Interviewer: The target is a PqqD family protein from Sphingomonas, possibly a single domain of it. Its sequence: MAEAEPLDAVALAVWGAALADSTLVTQSSGVIGAEVDGETVLIGVDTGRYYGFDPVGSAIWLAIATPIRVDALCAKMIAHFAGDARAITLETRTFVARLLSRGLARTAD

The starting design, a 63-residue minibinder: QSAFMSFIELLYRLAKRFRREREAYEEEEEDGERIRFGFYESDLSPEEYEFLKEFRNILKKLQ

Co-folded model of the target and the binder:
């Protein structure tokens, strides 16, 4: 039986938490963007949308420029940012889920 | 080269738009137990979208 769709923010947190540690994630091809003063602006040409990431989100985006395991990504973010490791892991996984849901990132085989 | 410069101008305009939106929204992500990473998204205007479609076609011709 298909599960009901959760709220957007809750759904992304649940999906992010459910990503396997060994899953490789990377930037999608065909995404156009630039870094300006530590922030990222991306353009989804196929969708007609644009995206902005603050410096924290930009760090995640840069870290997935080549395929990286979800657990390794989270470890990098924990080492990079001050704060509670569980909170950083949750937010990193949620951010990755956001990227996947918008087609900005993909899982790599 | 004029299309490339227009694209660069668009990128700077989008970055400025994003920064304005972020600064107007004052919540600190380090407050409380949960850290929130900033993720902003919005639609391109119809004119911006049409430009990008043509820009992509130009790049294809160069490759």

What is the site like?

Designer: The binder's strand pairs with the target's edge strand around Y50 and G52. Its first helix covers target I32, V36, V41 and I43, near acidic D37 and E39, while target F95, R98 and R102 flank the strand's other side. All structures and effects here are computed, from comparisons of predicted interfaces, and none is measured.

Interviewer: Step one makes A15R and F18L in the first helix. A15 touches target V36; F18 touches target E39, G52 and F53. What happens?

Designer: The pair is predicted to improve binding and is kept. R15 forms salt bridges with target D37 and E39, and L18 settles against target Y50, Y51 and G52. Arginine probably suits that acidic patch, though either substitution could be responsible.

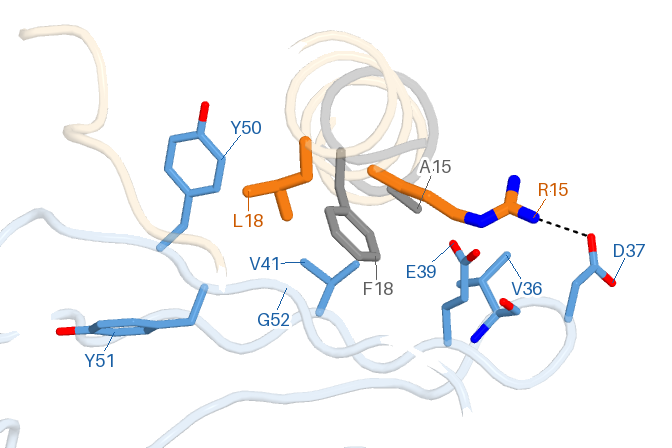
F18L and A15R near target V36, D37, E39 and Y50, with old side chains gray, new ones orange and target residues blue. These views use one predicted model apiece and draw its polar contacts as dashes; the discussion ignores those that don't recur across predictions.

Interviewer: Next are R34E, at a loop position without steady contacts, and D43K, replacing the strand's salt bridge to target R49.

Designer: They are predicted to be harmless but no better, so neither is kept. E34 stays clear and K43 only grazes target R49, suggesting that bridge is dispensable.

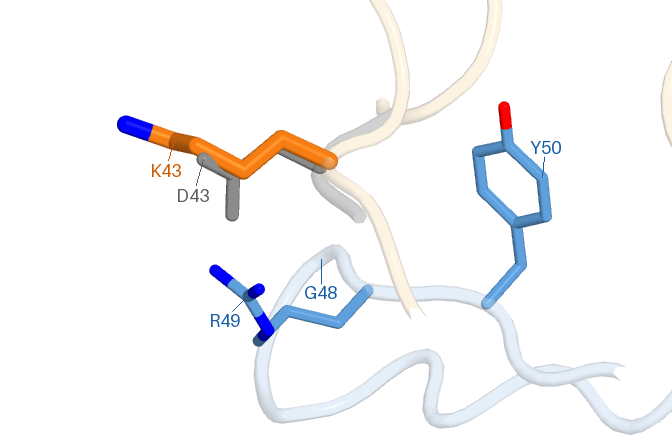
D43K beside target G48, R49 and Y50.

Interviewer: What about R19G and F37Y? Helical R19 pairs with target E39; loop residue F37 rests on target V56, I60, E91, T92 and F95.

Designer: That step is expected to hurt, and leaves no reliable pose. Glycine may loosen the helix while removing a charge pair, or the added hydroxyl may fit poorly.

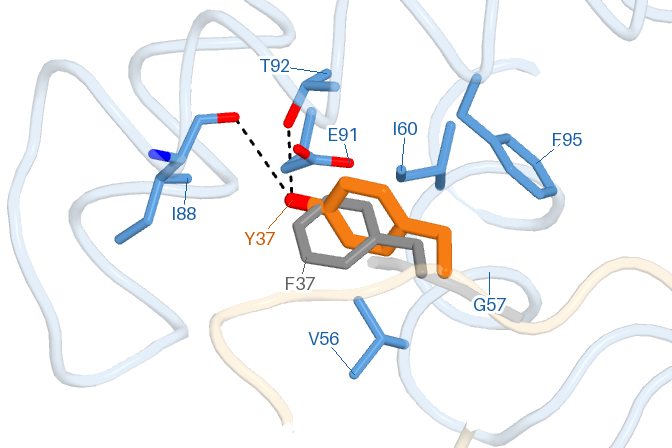
F37Y among target V56, I60, E91 and F95.

Interviewer: And R15N with E41R? R15 bridges target D37 and E39, while the strand's E41 bridges target R49 and R102.

Designer: These are computed to be very unfavorable, with no dependable placement. Both charge pairings go, and R41 would presumably face repulsion from the target's arginines.

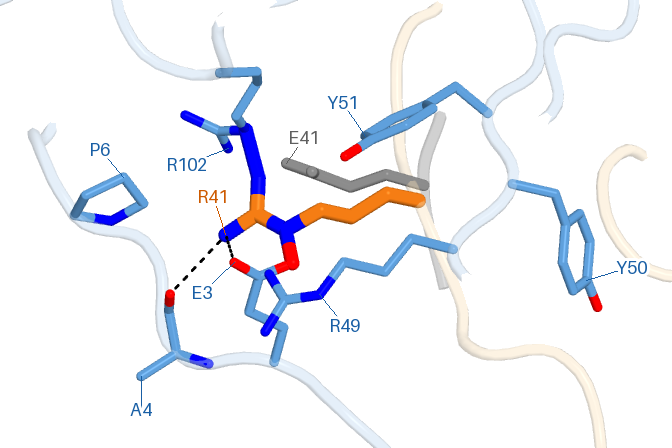
E41R near target R49, Y51 and R102.

Interviewer: Now L11I, F37D and Y40T. Helical L11 touches target A34, F37 has its largely hydrophobic patch, and the strand's Y40 pairs backbones with target G52.

Designer: The trio is predicted to be helpful and becomes the best design so far. I11 adds target V41, T40 keeps the backbone bond, and binder D37 has no steady partner. Threonine's preference for strands may contribute, but the contacts don't explain why losing F37's packing is tolerated.

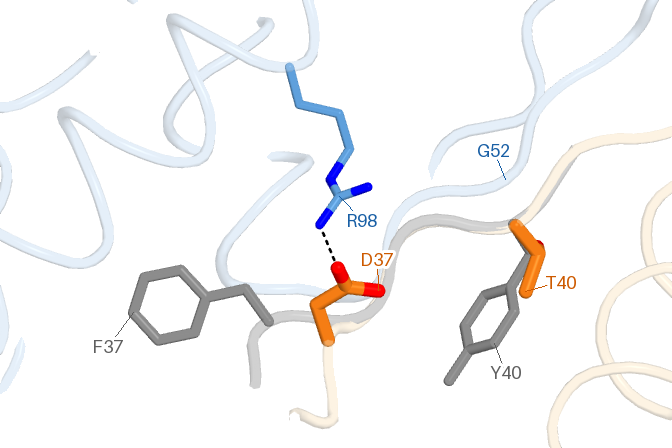
F37D and Y40T near target G52 and R98, with the old binder overlaid on the new pose.

Interviewer: How about E26R, G38E, D43K and F51Q? Helical E26 and F51 lack steady contacts, loop residue G38 bonds to target D54's backbone, and D43 bridges target R49.

Designer: Together they are predicted to impair binding. E38 loses the backbone bond, and K43 puts like charge near target R49. Since D43K made little difference earlier, I suspect the glycine's loss.

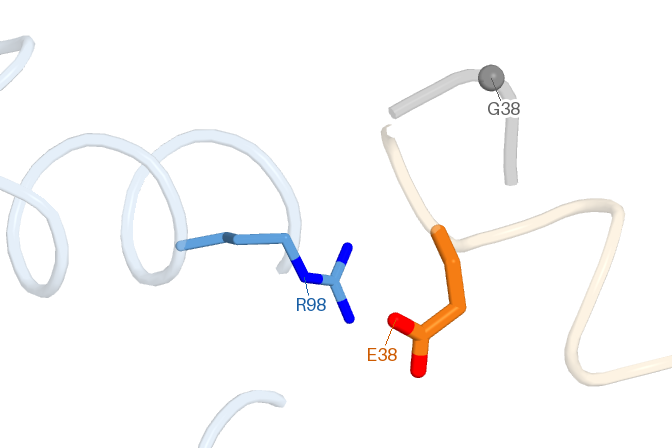
G38E near target R98, with the old binder overlaid on the new pose.

Interviewer: Then F39M and R56S. The strand's F39 sits among target Y51, F53, F95, R98, R102 and L104. R56, in the second helix, touches target V45 and bridges D46.

Designer: This is expected to help, and both carry forward. M39 keeps target Y51, F53, F95 and R98 and reaches L99, while S56 gives up the bridge. Flexible methionine may fit this pocket better, though its effect isn't isolated.

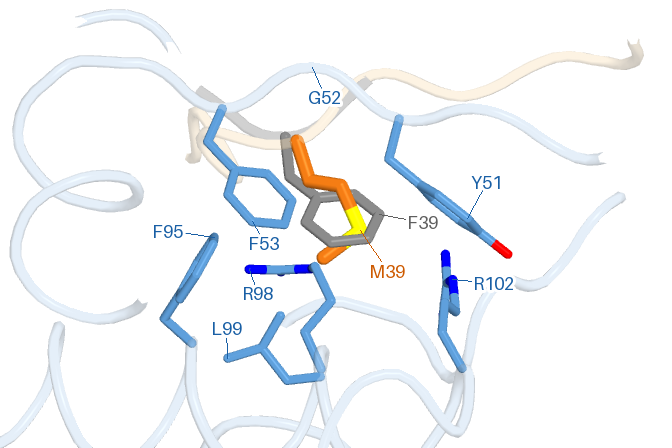
F39M amid target Y51, F53, F95, R98 and L99.

Interviewer: Consider L10Y, R15E, E41L and L44A. Helical L10 grazes target I43, R15 and E41 hold their salt bridges, and loop residue L44 touches target I43, G48 and Y50.

Designer: The set is predicted to be very harmful, and the pose becomes uncertain. Likely causes include acid facing acid at position 15, lost charge pairing at 41 and reduced packing at 44.

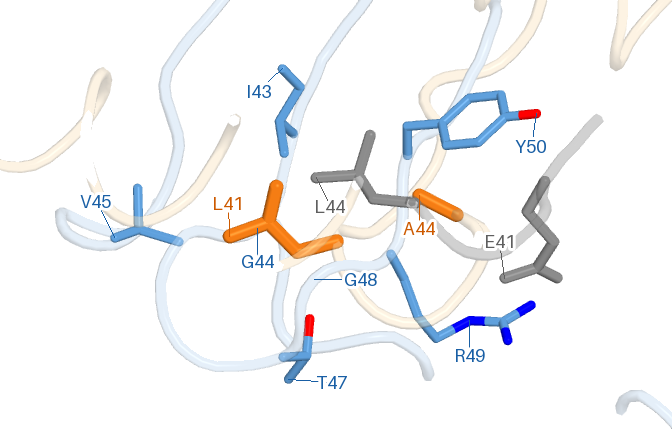
E41L and L44A near target I43, G48, R49 and Y50, with the variant overlaid on the earlier pose.

Interviewer: What of A3V, R17H, D43K and L52A? In the first helix, A3 lacks contacts and R17 skims target Y50. D43 bridges target R49, and the second helix's L52 touches target I43 and V45.

Designer: Binding is predicted to improve, making this the best design so far. H17 packs against target Y50, K43 still touches R49, and A52 retains I43. Binder S56 now rests on target V45, so perhaps alanine lets that helix settle closer; the credit can't be divided.

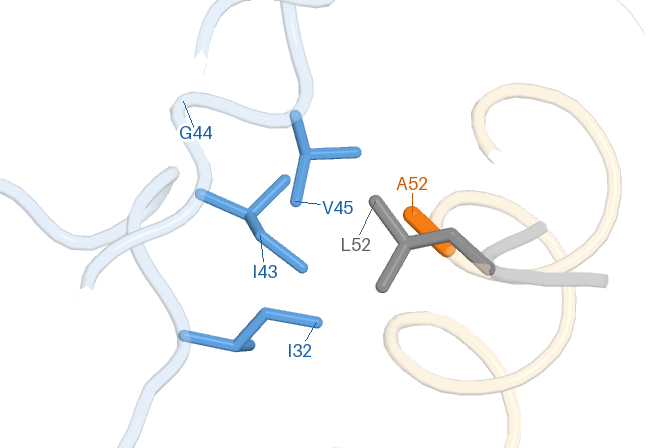
L52A near target I32, I43 and V45.

Interviewer: Next, F7A, L14R and M39N. In the first helix, F7 covers target I32 and G33, and L14 covers target V41, I43 and Y50. M39 occupies its pocket.

Designer: They are expected to hurt badly, with no convincing pose. Three hydrophobic anchors become small, charged or polar, which probably undermines the packing.

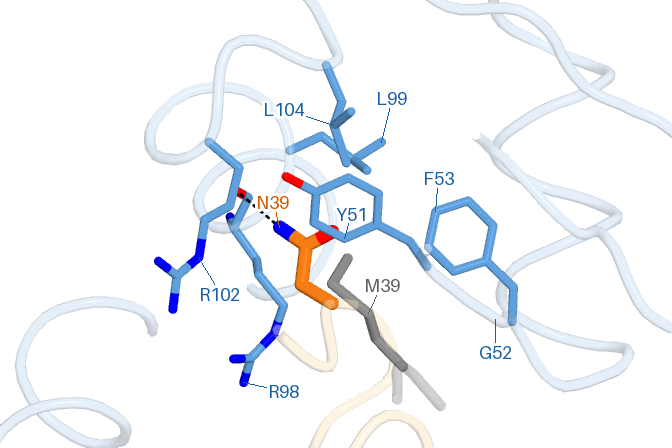
M39N near target Y51, F53 and R98.

Interviewer: And F7Y, M39A and L59Y? F7 and M39 sit as before; the second helix's L59 brushes target I32.

Designer: This step is computed to be strongly unfavorable. Y7 keeps its packing and adds a hydrogen bond to target G33, and Y59 still only brushes I32. A39 retains just target F53, so the emptied pocket is the likeliest cause.

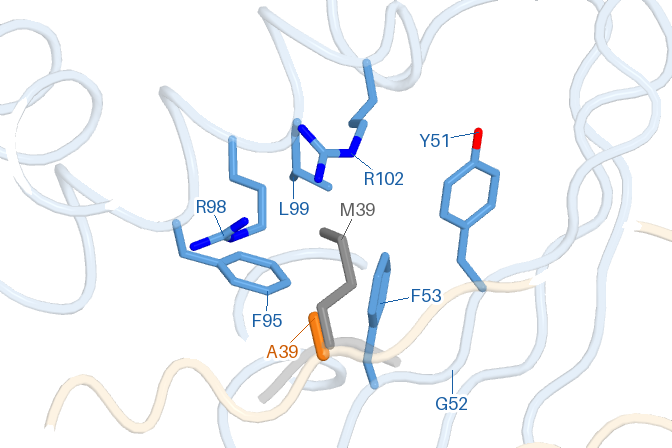
M39A near target Y51, F53, F95 and R98.

Interviewer: How do G38L, S42G and F55M fare? G38 and the strand's S42 bond to the backbones of target D54 and Y50, respectively; the second helix's F55 grazes target I32.

Designer: They are predicted to impair binding severely, leaving no trustworthy pose. Leucine may crowd the strand's entrance, and glycine may make the strand too flexible.

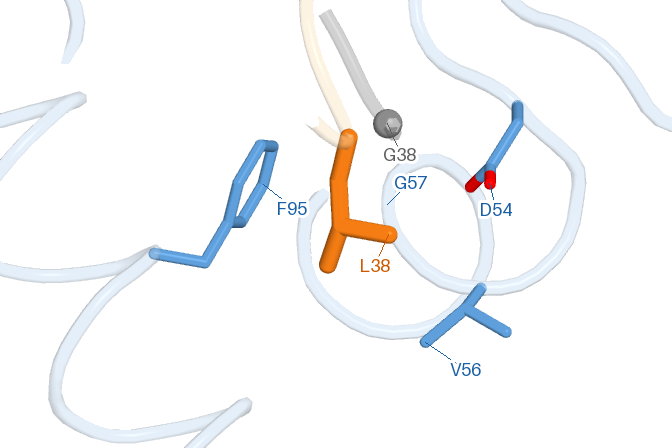
G38L near target D54, V56 and F95.

Interviewer: Take R15H, E41I, L44F and F55M. R15 bridges target D37, E41 bridges target R49 and R102, L44 touches target G48 and Y50, and F55 grazes target I32.

Designer: The combination is predicted to be very harmful. H15 hydrogen-bonds to target E39, I41 and F44 still pack, and M55 loses contact. The salt bridges at 15 and 41 vanish, and packing apparently cannot replace them.

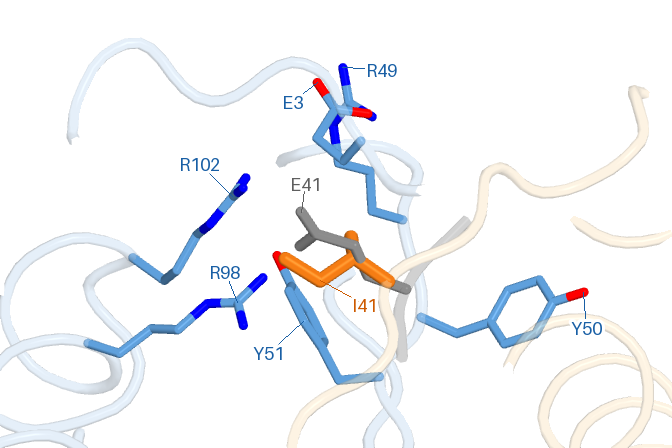
E41I beside target R49, Y51 and R102.

Interviewer: What about Y25A in the first helix and G32S in the loop, neither with steady target contacts?

Designer: Binding is expected to be essentially unchanged, and they aren't adopted. The new residues also stay off the target, which probably explains it.

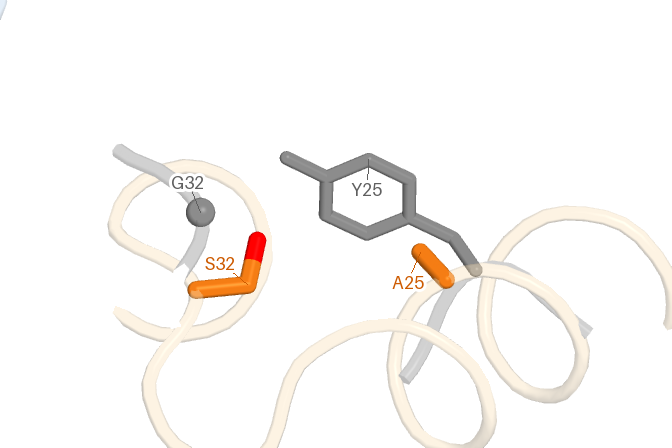
Y25A and G32S, with no target residue close enough to draw.

Interviewer: Then R19N, A52E and F55Q. R19 bridges target E39, A52 touches target I43, and F55 grazes target I32.

Designer: These are computed to be highly unfavorable. N19 hardly reaches target E39, Q55 loses contact, and binder Y49 loses its hydrogen bonds to the backbone of target V45 and D46. E52 still touches target I43, plausibly a poor neighbor for a charge.

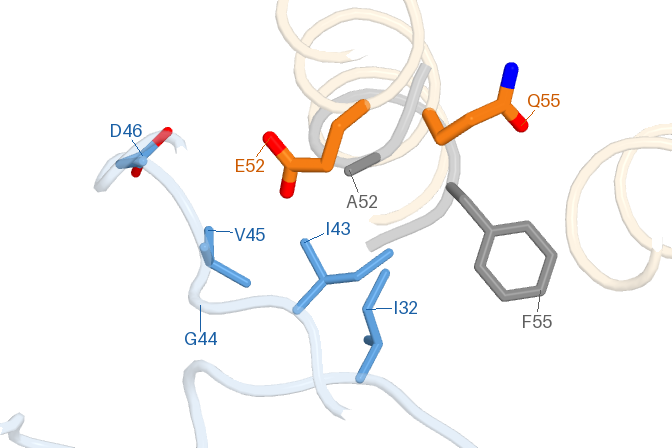
A52E and F55Q near target I32, I43, V45 and D46.

Interviewer: And R15Q, L18F, R36E and L44V? R15 bridges target D37, L18 touches target V41 and Y50 through G52, loop residue R36 skims target E91, and L44 touches target G48 and Y50.

Designer: The group is expected to hurt greatly, and no pose is well supported. Undoing the arginine and leucine from step one may matter, as may placing an acid near target E91.

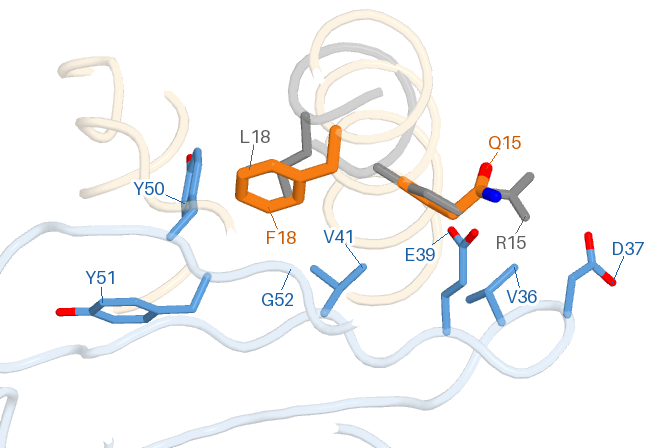
L18F and R15Q near target D37, E39, V41 and Y50.

Interviewer: What happens with L10F and G38P? L10 grazes target I43, and G38 bonds to target D54's backbone.

Designer: The pair is predicted to impair binding sharply. Yet F10 packs on target I43, and P38 keeps the bond and adds target F95. Binder I11, E41 and Y49 each lose a contact, hinting at strain, but the contacts don't explain so large a drop.

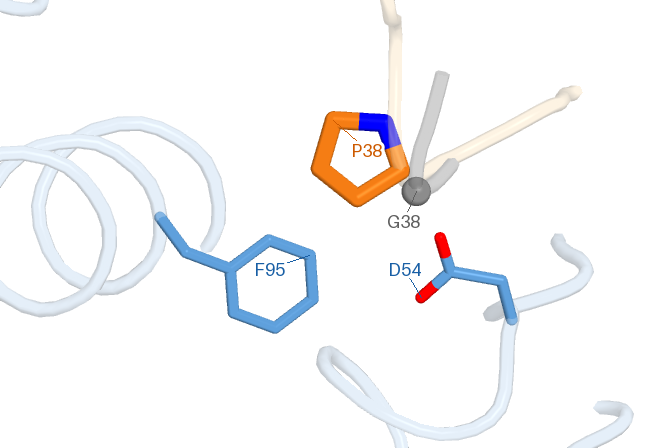
G38P beside target D54 and F95.

Interviewer: Which design is best overall?

Designer: The one from step nine, predicted to bind far better than the start, with a confidently modelled interface: QSVFMSFIELIYRLRKHLRREREAYEEEEEDGERIRDGMTESKLSPEEYEFAKEFSNILKKLQ

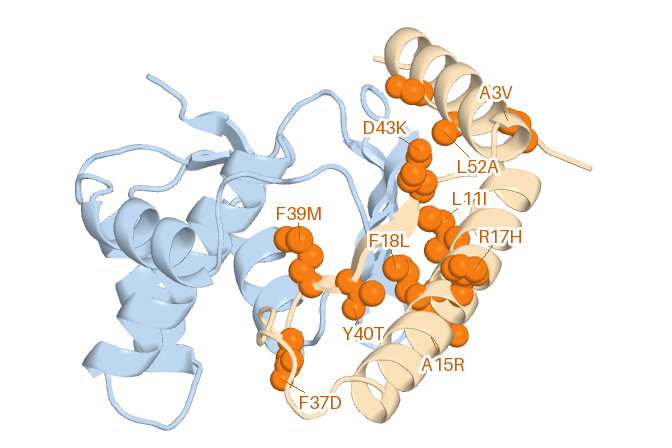
The final complex, with the target pale blue, the binder pale orange and side chains that differ from the start as orange spheres.

Interviewer: So what does this target want?

Designer: The predictions favor a strand whose backbone, from binder G38 to L44, pairs with target D54, G52, Y50 and G48. They favor hydrophobic residues at binder 7, 11, 14, 18 and 44, methionine at 39 against target Y51, F53 and F95, and binder Y49 beside the target's V45 to G48. Charges should be complementary: arginines at 15 and 19 for target D37 and E39, and glutamate at 41 for target R49 and R102. Binder 43 tolerates either charge, and small residues suffice at 52 and 56.

Substitutions came in groups, so individual blame is uncertain, but the predictions argue against removing the charges at 15, 19 and 41, shortening M39, replacing G38, or putting charges against target I43.